# A minibinder against Thermodesulfobium 2-oxoglutarate synthase

The surface this binder covers on 2-oxoglutarate synthase from Thermodesulfobium centres on an exposed β-strand, flanked by a helix and by a loop of charged and hydrophobic residues. The 67-residue minibinder pairs its first strand with that target strand and rests its second helix against the loop. All structures and binding outcomes here are computed predictions, not laboratory measurements.

Target sequence: MTKELRFAGTGGQGLILAAIIYAEAALNEGHRVLQSQSYGPESRGGASKADCIISDTEIDYPKVYLADFLLAMSQKAYDKYKSDVKKGAVILFDSTYVEAEKREENVVYFSAPISKTVRDKIGKELASNIAALGTISVVYPLISEETLLNAILNRVPKATIELNKSAFDIGKQLGKEILEAKGSIEFVF

Starting binder sequence: MTKEEAFEKLKKNAPRITFEDAKDAIDIVLSGDLEEGSIFIFLKKNFTIYIEKTEEGVSIFAIPENV

In silico complex, binder last:
Amino acid sequence: MTKELRFAGTGGQGLILAAIIYAEAALNEGHRVLQSQSYGPESRGGASKADCIISDTEIDYPKVYLADFLLAMSQKAYDKYKSDVKKGAVILFDSTYVEAEKREENVVYFSAPISKTVRDKIGKELASNIAALGTISVVYPLISEETLLNAILNRVPKATIELNKSAFDIGKQLGKEILEAKGSIEFVF
Amino acid sequence: MTKEEAFEKLKKNAPRITFEDAKDAIDIVLSGDLEEGSIFIFLKKNFTIYIEKTEEGVSIFAIPENV
């Protein structure tokens, strides 16, 4: 099994941290993991990305060209990366900021108002990246909720643990609502 | 850089790292297939290996996880 994930949005949305957390969780479940990010010319133009390659075999290449899974937390990131996905890929987008009007064929689209829901329940959009991980744990269950939560608690500041637990729970509930609205969906990993 | 040079750079901050632990990261550094302005992180059980590609070249180092 090899899966290539892209976490994309705007700078300051904590997508690098989300990717690092996801990578640590994958390592803790016994996978080989390469995490990457760009800070040079590719990140110019207001779109930011961080990638994970998760594999049960040796990882001998550094770059995600076409993702199996795309998280899009901003319109610019969605517009930039929506076509850089494999056939059969999953795109999860934050409908607070993203409209997916022109969709790729043979791609599964999930949406939830992740940032808005965090803001409404917690009072600010801080930890929307962690809520996104909660949604991913439900709609793209490559890594278990428990392993992912443990990785979150190891990486976030101690003063923010309760905030991030709440954000993760909000994200999981949004994921459950997505699946209930679309019926049962089984993913092959 | 050579395989030996890359491995010596990793041992600088992680003297217990083995070549087996580092082989995949070393192979990627030597491949030359790294985009400028990128950081690559290999997560291992006892080590984390960092690779950074800049216009000045490539750097590789390791940090022990539980020293």
């Amino acid at each position: 099994m090899t899966k290539e994930l892209r976490f994309a949005g705007t700078g300051g949305q904590g997508l690098i941290l989300a990717a690092i957390i996801y990578a640590e969780a994958a390592l803790n479940e016994g996978h080989r993991v390469l995490q990457s990010q760009s800070y040079g010319p590719e990140s110019r133009g207001g779109a930011s990305k961080a990638d994970c390659i998760i594999s049960d075999t040796e990882i001998d290449y550094p770059k995600v060209y076409l993702a199996d899974f795309l998280l899009a937390m901003s319109q610019k990131a969605y517009d930039k990366y929506k076509s850089d996905v494999k056939k059969g890929a999953v795109i999860l987008f934050d409908s607070t900021y993203v409209e997916a009007e022109k969709r790729e064929e043979n791609v599964v689209y999930f949406s939830a108002p992740i940032s808005k829901t965090v803001r409404d329940k917690i009072g600010k959009e801080l930890a929307s990246n962690i809520a996104a991980l909660g949604t991913i744990s439900v709609v793209y269950p490559l890594i278990s909720e428990e392993t992912l939560l443990n990785a979150i608690l190891n990486r976030v500041p101690k003063a923010t643990i309760e905030l991030n637990k709440s954000a993760f729970d909000i994200g999981k509930q949004l994921g459950k609502e997505i699946l209930e609205a679309k019926g049962s969906i089984e993913f092959v990993f | 850089m050579t395989k030996e040079e890359a491995f010596e750079k990793l041992k600088k901050n992680a003297p217990r790292i083995t070549f087996e632990d580092a082989k995949d990261a070393i192979d990627i550094v030597l491949s030359g297939d790294l985009e400028e302005g990128s950081i690559f992180i290999f997560l291992k059980k006892n080590f984390t290996i960092y690779i950074e590609k800049t216009e000045e070249g490539v750097s590789i180092f390791a940090i022990p996880e539980n020293v």

Each variant is made from the best design so far and compared with it.

## Variant 1: K23G and S38T

Binder Lys23, in the second helix, has no steady target contact, while binder Ser38, in the first strand, hydrogen-bonds to the target's own Ser38. As far as predicted binding goes, K23G with S38T is detrimental. The variant has no reliable placement on the target. Glycine may loosen the helix, or threonine may crowd the strand pairing, but the effects cannot be separated.

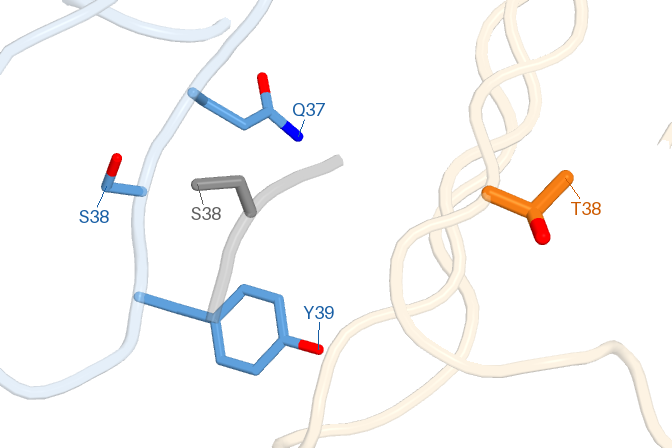
S38T, overlaid on the earlier pose near target Gln37, Ser38 and Tyr39, with the old side chain gray, the new one orange and target residues blue. Each close-up shows one of several predicted models, with close polar atoms joined by dashes; only those that persist from model to model count as bonds in the text.

## Variant 2: L43I and E55P

Binder Leu43 lies against Ala23, Glu24 and Leu27 of the target helix and shares a backbone hydrogen bond with target Val33; binder Glu55, in a loop, makes no lasting contact. The binder bearing L43I and E55P is predicted to stick less well than the starting design. No dependable complex emerges, leaving it open whether isoleucine's branching or proline's rigidity is responsible.

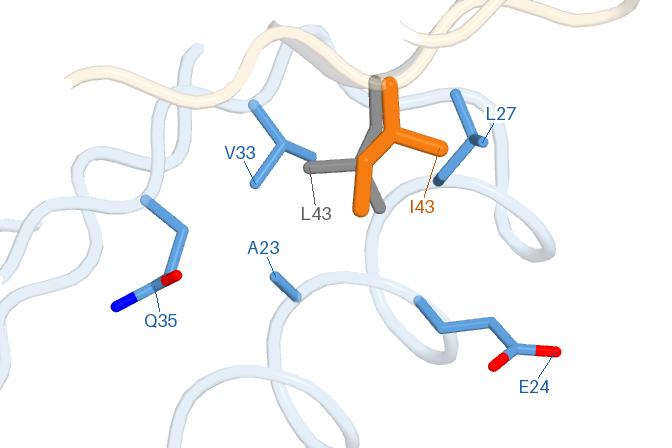
L43I, overlaid on the earlier pose near target Ala23, Glu24, Leu27 and Val33.

## Variant 3: F40E

Binder Phe40, midway along the first strand, rests on target Ser36 and Pro62. Put simply, F40E is expected to make this binder stick less tightly. Its position on the target becomes uncertain, plausibly because a carboxylate is costly to bury and cannot replace a ring against proline.

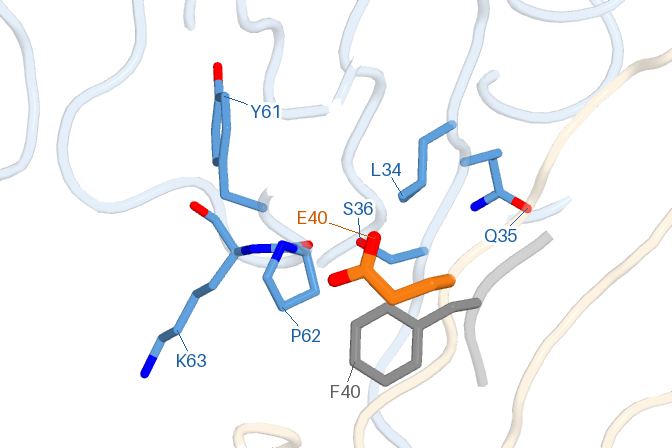
F40E, overlaid on the earlier pose near target Leu34, Ser36 and Pro62.

## Variant 4: E35I

Binder Glu35, in a loop, forms a salt bridge with target Lys63 but also sits near the like charge of target Glu42. For modelled binding, E35I is detrimental. No clear binding arrangement is found, which suggests that the salt bridge is worth more than relief from the repulsion.

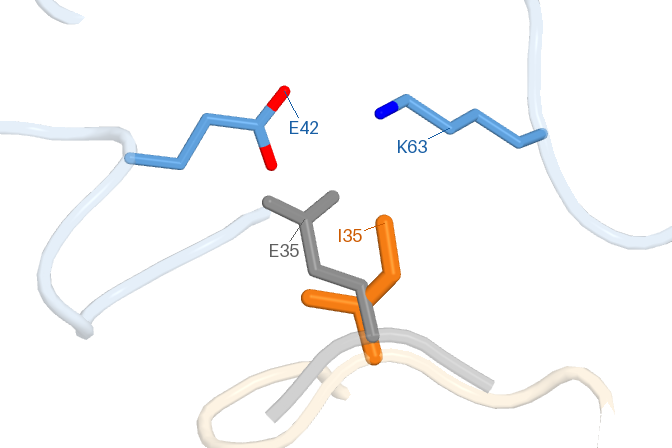
E35I beside target Glu42 and Lys63.

## Variant 5: E35K

This substitution reverses the charge of the same binder glutamate, near target Glu42 and Lys63. With E35K, binding drops, per the model. Again the binder cannot be placed with confidence. Lysine could attract Glu42 but, like isoleucine, gives up the pairing with Lys63. The starting design remains the best so far.

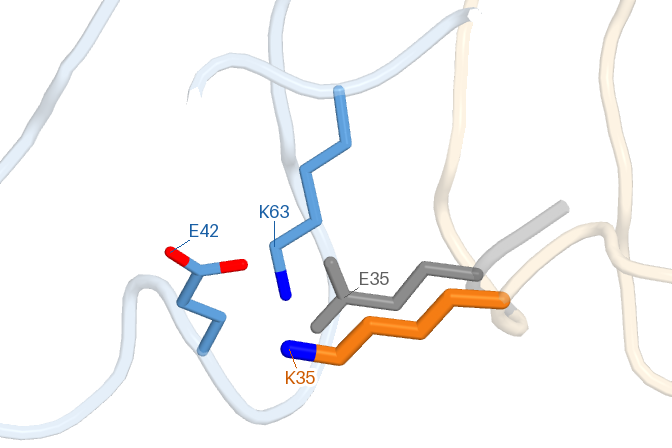
E35K, overlaid on the earlier pose near target Glu42 and Lys63.

## Variant 6: D24E

Binder Asp24, in the second helix, leans on target Glu58. Following D24E, the target is predicted to be bound far better than by the starting design.

Binder Glu24 keeps that contact, lies against target Arg32 in a salt bridge, and hydrogen-bonds to the backbone of target Ile59. The extra methylene probably lets the same charge reach partners that aspartate cannot. Elsewhere, binder Lys23 gains a salt bridge with target Glu58, while binder Leu43 loses touch with target Leu27. D24E is carried forward.

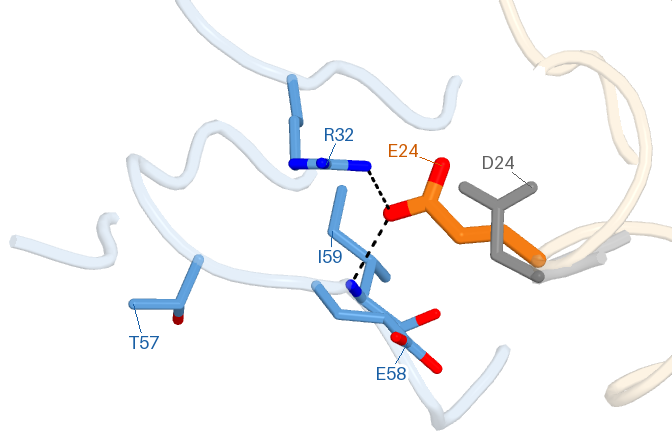
D24E among target Arg32, Thr57, Glu58 and Ile59.

## Variant 7: I41V and F42W

In the binder's first strand, Ile41 meets target Gln35 through packing and backbone hydrogen bonding, and Phe42 covers target Leu34. As far as computed binding goes, I41V with F42W is severely detrimental. The complex no longer takes a reliable shape. Tryptophan may be too bulky here, or valine may offer too little packing; neither is tested alone, and both are dropped.

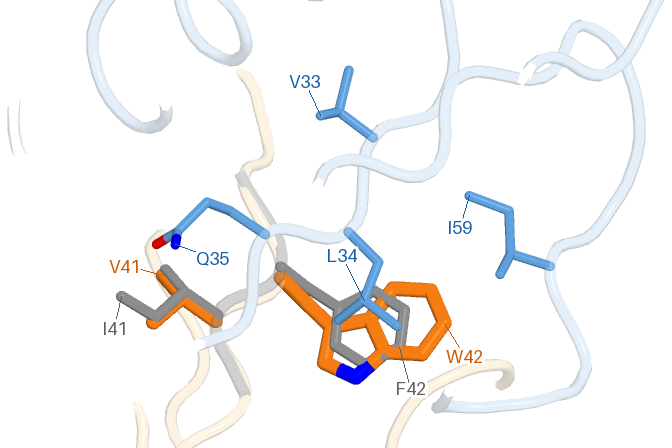
I41V and F42W near target Val33, Leu34, Gln35 and Ile59.

## Variant 8: S38A

Binder Ser38 hydrogen-bonds across the paired strands to target Ser38. The binder bearing S38A is modelled to stick worse than the best design so far. Alanine only grazes target Gln37, Ser38 and Tyr39, and binder Ile39 loses its packing against Gln37. The serine hydroxyl probably helps hold this stretch close.

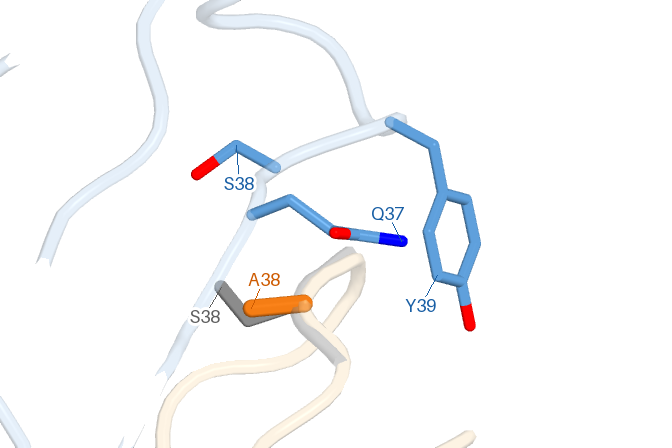
S38A opposite target Gln37, Ser38 and Tyr39.

## Variant 9: E65K

Binder Glu65, in the loop near the C-terminus, has no consistent partner on the target. Put simply, E65K makes the binder stick more tightly in the prediction. Lys65 merely brushes target Leu27, so the contacts do not explain the gain. E65K joins D24E in the best design so far.

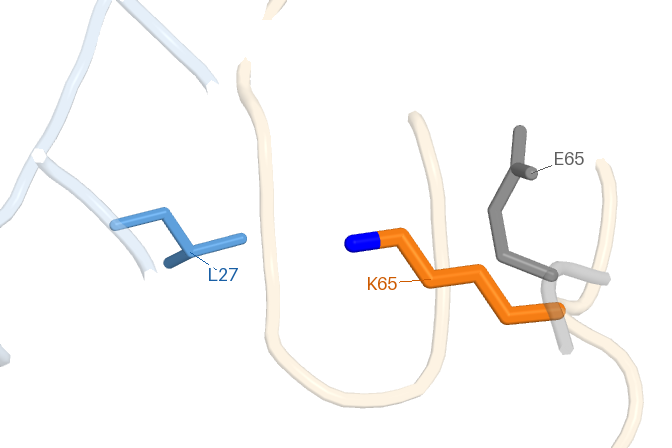
E65K near target Leu27.

## Variant 10: E35I

E35I returns, now alongside D24E and E65K, in a design where binder Glu35 still forms its salt bridge with target Lys63. For predicted binding, the substitution is strongly detrimental. Isoleucine lies against Lys63 but cannot pair with its charge, a likely cost shared by both earlier substitutions here. Glu35 stays.

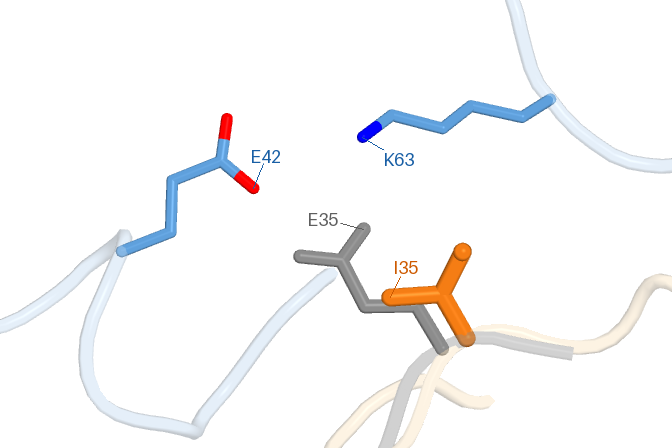
E35I with target Glu42 and Lys63.

## Variant 11: E52Q

Binder Glu52 reaches from the second strand to hydrogen-bond with target Tyr39. With E52Q, binding drops sharply, per the model. Gln52 keeps no steady contact with the target. Although the two side chains are similar in size, a carboxylate is generally the stronger acceptor for a tyrosine hydroxyl, which may account for the loss.

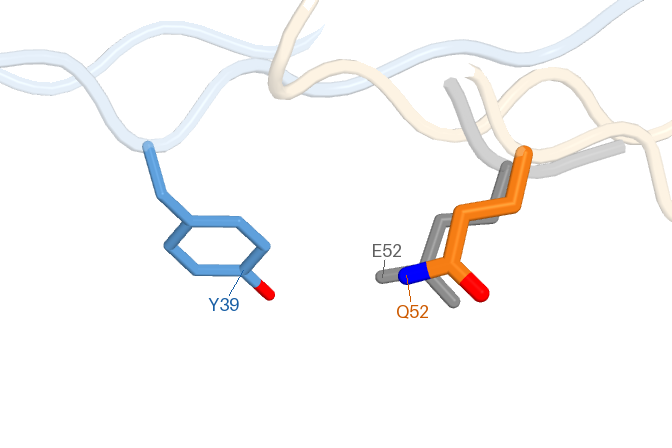
E52Q beside target Tyr39.

## Variant 12: I41R

Binder Ile41 pairs its backbone with target Gln35 and also rests against that residue. Following I41R, the target is expected to be bound about as well as by the best design so far. Arginine preserves both interactions and adds hydrogen bonds to target Gln35 and Gln37. These may only repay the cost of ordering and desolvating a long, charged side chain. Ile41 is retained.

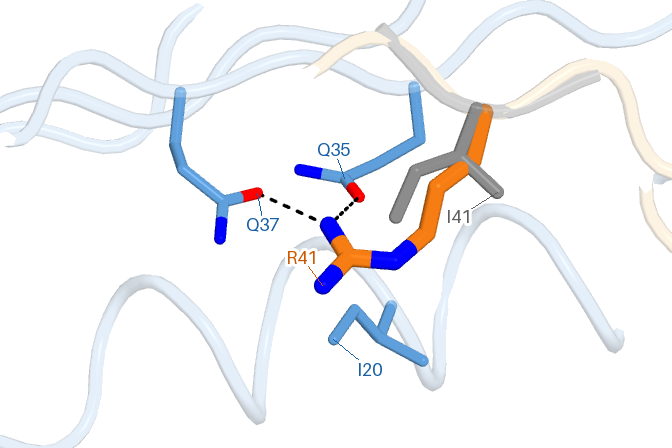
I41R near target Ile20, Gln35 and Gln37.

## Variant 13: R16D and L43F

Binder Arg16 sits in a loop without steady target contact. Binder Leu43 now touches target Ala23 and Glu24 and keeps its backbone bond to Val33. As far as modelled binding goes, R16D with L43F is beneficial.

Phe43 retains those contacts and extends to target Ile20, Leu27, Val33 and Gln35, while binder Ile41 gives up its packing against Gln35. Asp16 finds no regular partner. The larger ring probably fills the space between the target's helix and strand better, although no variant isolates it from the charge change. Both substitutions are carried forward.

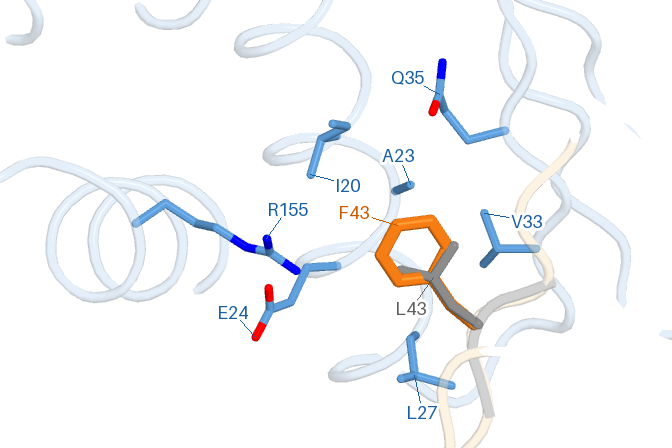
L43F among target Ile20, Ala23, Glu24, Leu27, Val33 and Gln35.

## Variant 14: E24D and I41Y

Binder Glu24 engages target Arg32, Glu58 and the Ile59 backbone, while binder Ile41 holds its backbone bond to target Gln35. The binder bearing E24D and I41Y is predicted to stick far worse than the best design so far.

Asp24 reaches only Glu58. Tyr41 keeps the backbone bond and lies against Gln35, and binder Lys44 is no longer near the like charge of Arg32. Losing the glutamate's salt bridge and hydrogen bond is the likely cause, mirroring D24E, though tyrosine may contribute.

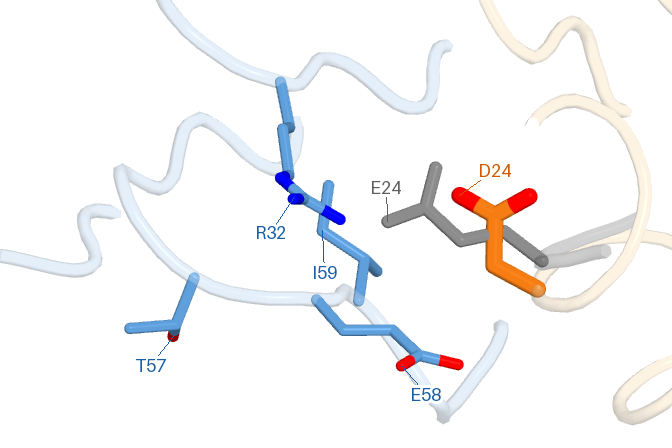
E24D among target Arg32, Thr57, Glu58 and Ile59.

## Variant 15: I39V and K45L

Binder Ile39 pairs its backbone with target Gln37 and nestles against Gln37 and Tyr39; binder Lys45, in a loop, just skims target Leu27. Put simply, I39V with K45L makes the modelled binder stick less tightly. Both new residues keep the same partners, so the contacts offer no clear explanation, and neither substitution can be singled out.

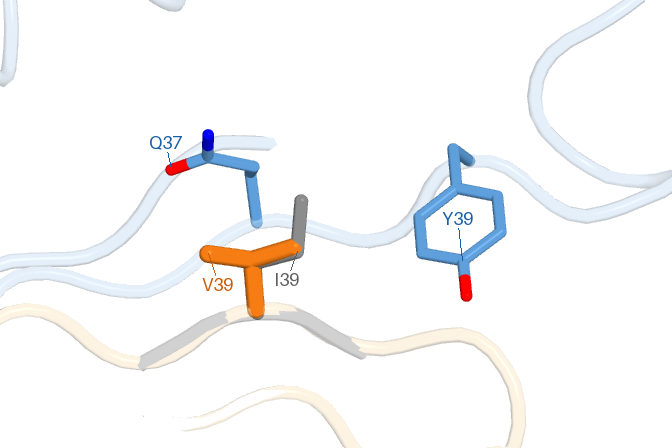
I39V beside target Gln37 and Tyr39.

## Variant 16: G37I

Binder Gly37, early in the first strand, makes backbone hydrogen bonds with target Tyr39 and Gly40. For computed binding, G37I is highly detrimental.

Ile37 keeps only the bond to Tyr39, and its surroundings shift. Binder Glu36 now bonds with target Ser38 and Lys63 and replaces binder Glu35 near target Glu42, while binder Glu52 loses its packing against Tyr39. A bulky, β-branched side chain appears to distort this end of the interface.

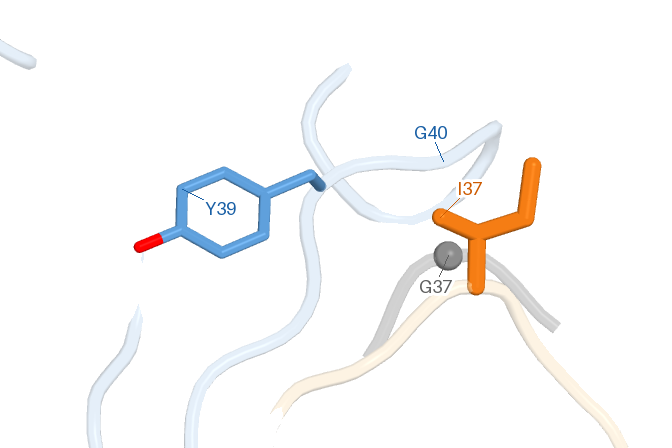
G37I beside target Tyr39 and Gly40.

## Variant 17: F40Q

Binder Phe40 now spans target Leu34, Ser36 and Pro62. With F40Q, predicted binding drops. Glutamine touches only Pro62, and the hydrogen bond between binder Ser38 and target Ser38 disappears. As with glutamate, a flexible polar side chain seems a poor replacement for the broad hydrophobic ring.

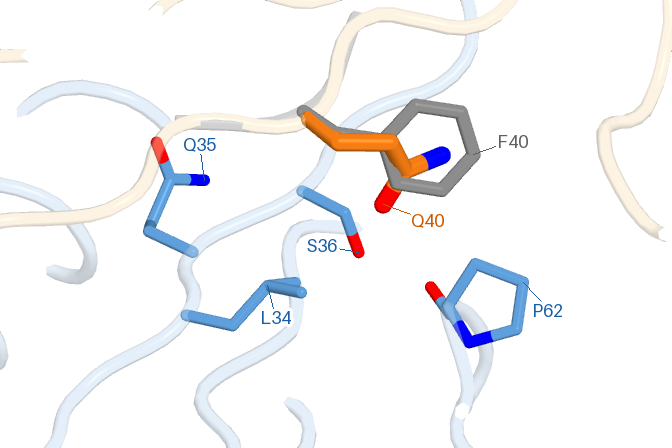
F40Q near target Leu34, Gln35, Ser36 and Pro62.

## Variant 18: G37E

This substitution puts an acid in place of binder Gly37, whose backbone bonds to target Tyr39 and Gly40. Following G37E, the target is predicted to be bound about as well as by the best design so far, which stays unchanged.

Glu37 keeps the bond to Tyr39 and loses the one to Gly40, but settles against both residues. That lost bond alone is therefore unlikely to explain G37I. Glutamate, unbranched at its β-carbon, may fit more easily and compensate through packing.

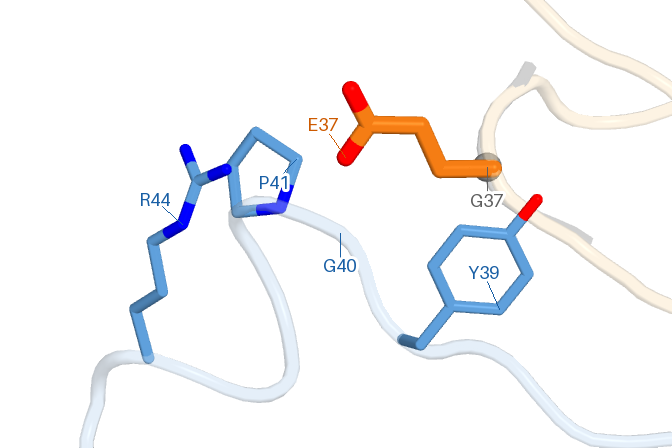
G37E near target Tyr39, Gly40, Pro41 and Arg44.

## The final design: R16D, D24E, L43F and E65K

The overall best design is variant 13. It is predicted to bind far better than the starting design, with a confidently modelled interface.

Final binder sequence: MTKEEAFEKLKKNAPDITFEDAKEAIDIVLSGDLEEGSIFIFFKKNFTIYIEKTEEGVSIFAIPKNV

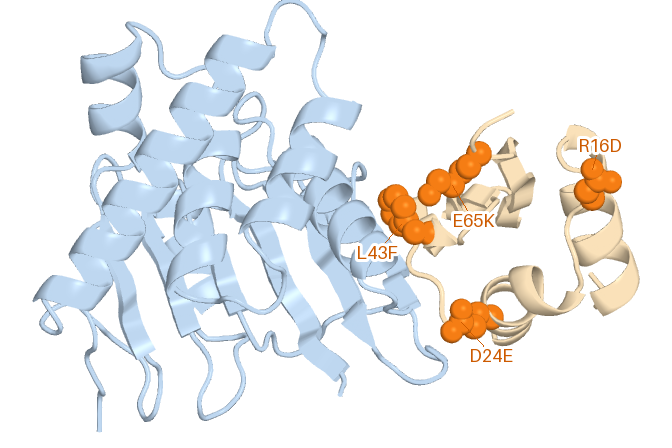
The whole final complex, with the target pale blue, the binder pale orange and side chains that differ from the start shown as orange spheres.

## What this target wants from a binder

The predictions favor a binder strand whose backbone, at positions 37, 39, 41 and 43, pairs with the target from Val33 to Gly40. Hydrophobic side chains surround that pairing: binder Phe40 over target Leu34 and Pro62, binder Phe42 on Leu34, and binder Ile28 and Leu34 against target Pro62. Phenylalanine at binder position 43 appears to suit the target helix, though it is tested only together with R16D.

Around this core, the predictions favor specific polar residues. Binder position 24 does best with glutamate, long enough to reach target Arg32 and the Ile59 backbone. Binder Glu52 suits target Tyr39, and binder Ser38 suits target Ser38. Glutamate is also preferred at binder position 35, although its salt bridge to target Lys63 is absent from the final model. Lysine is favored over glutamate at binder position 65, for reasons the contacts leave unclear.

The binder tolerates arginine at 41 and glutamate at 37 without predicted gain. The predictions argue against shortening Glu24, removing the negative charge at 35 or 52, deleting the hydroxyl at 38, placing a polar residue at 40, or putting isoleucine at 37.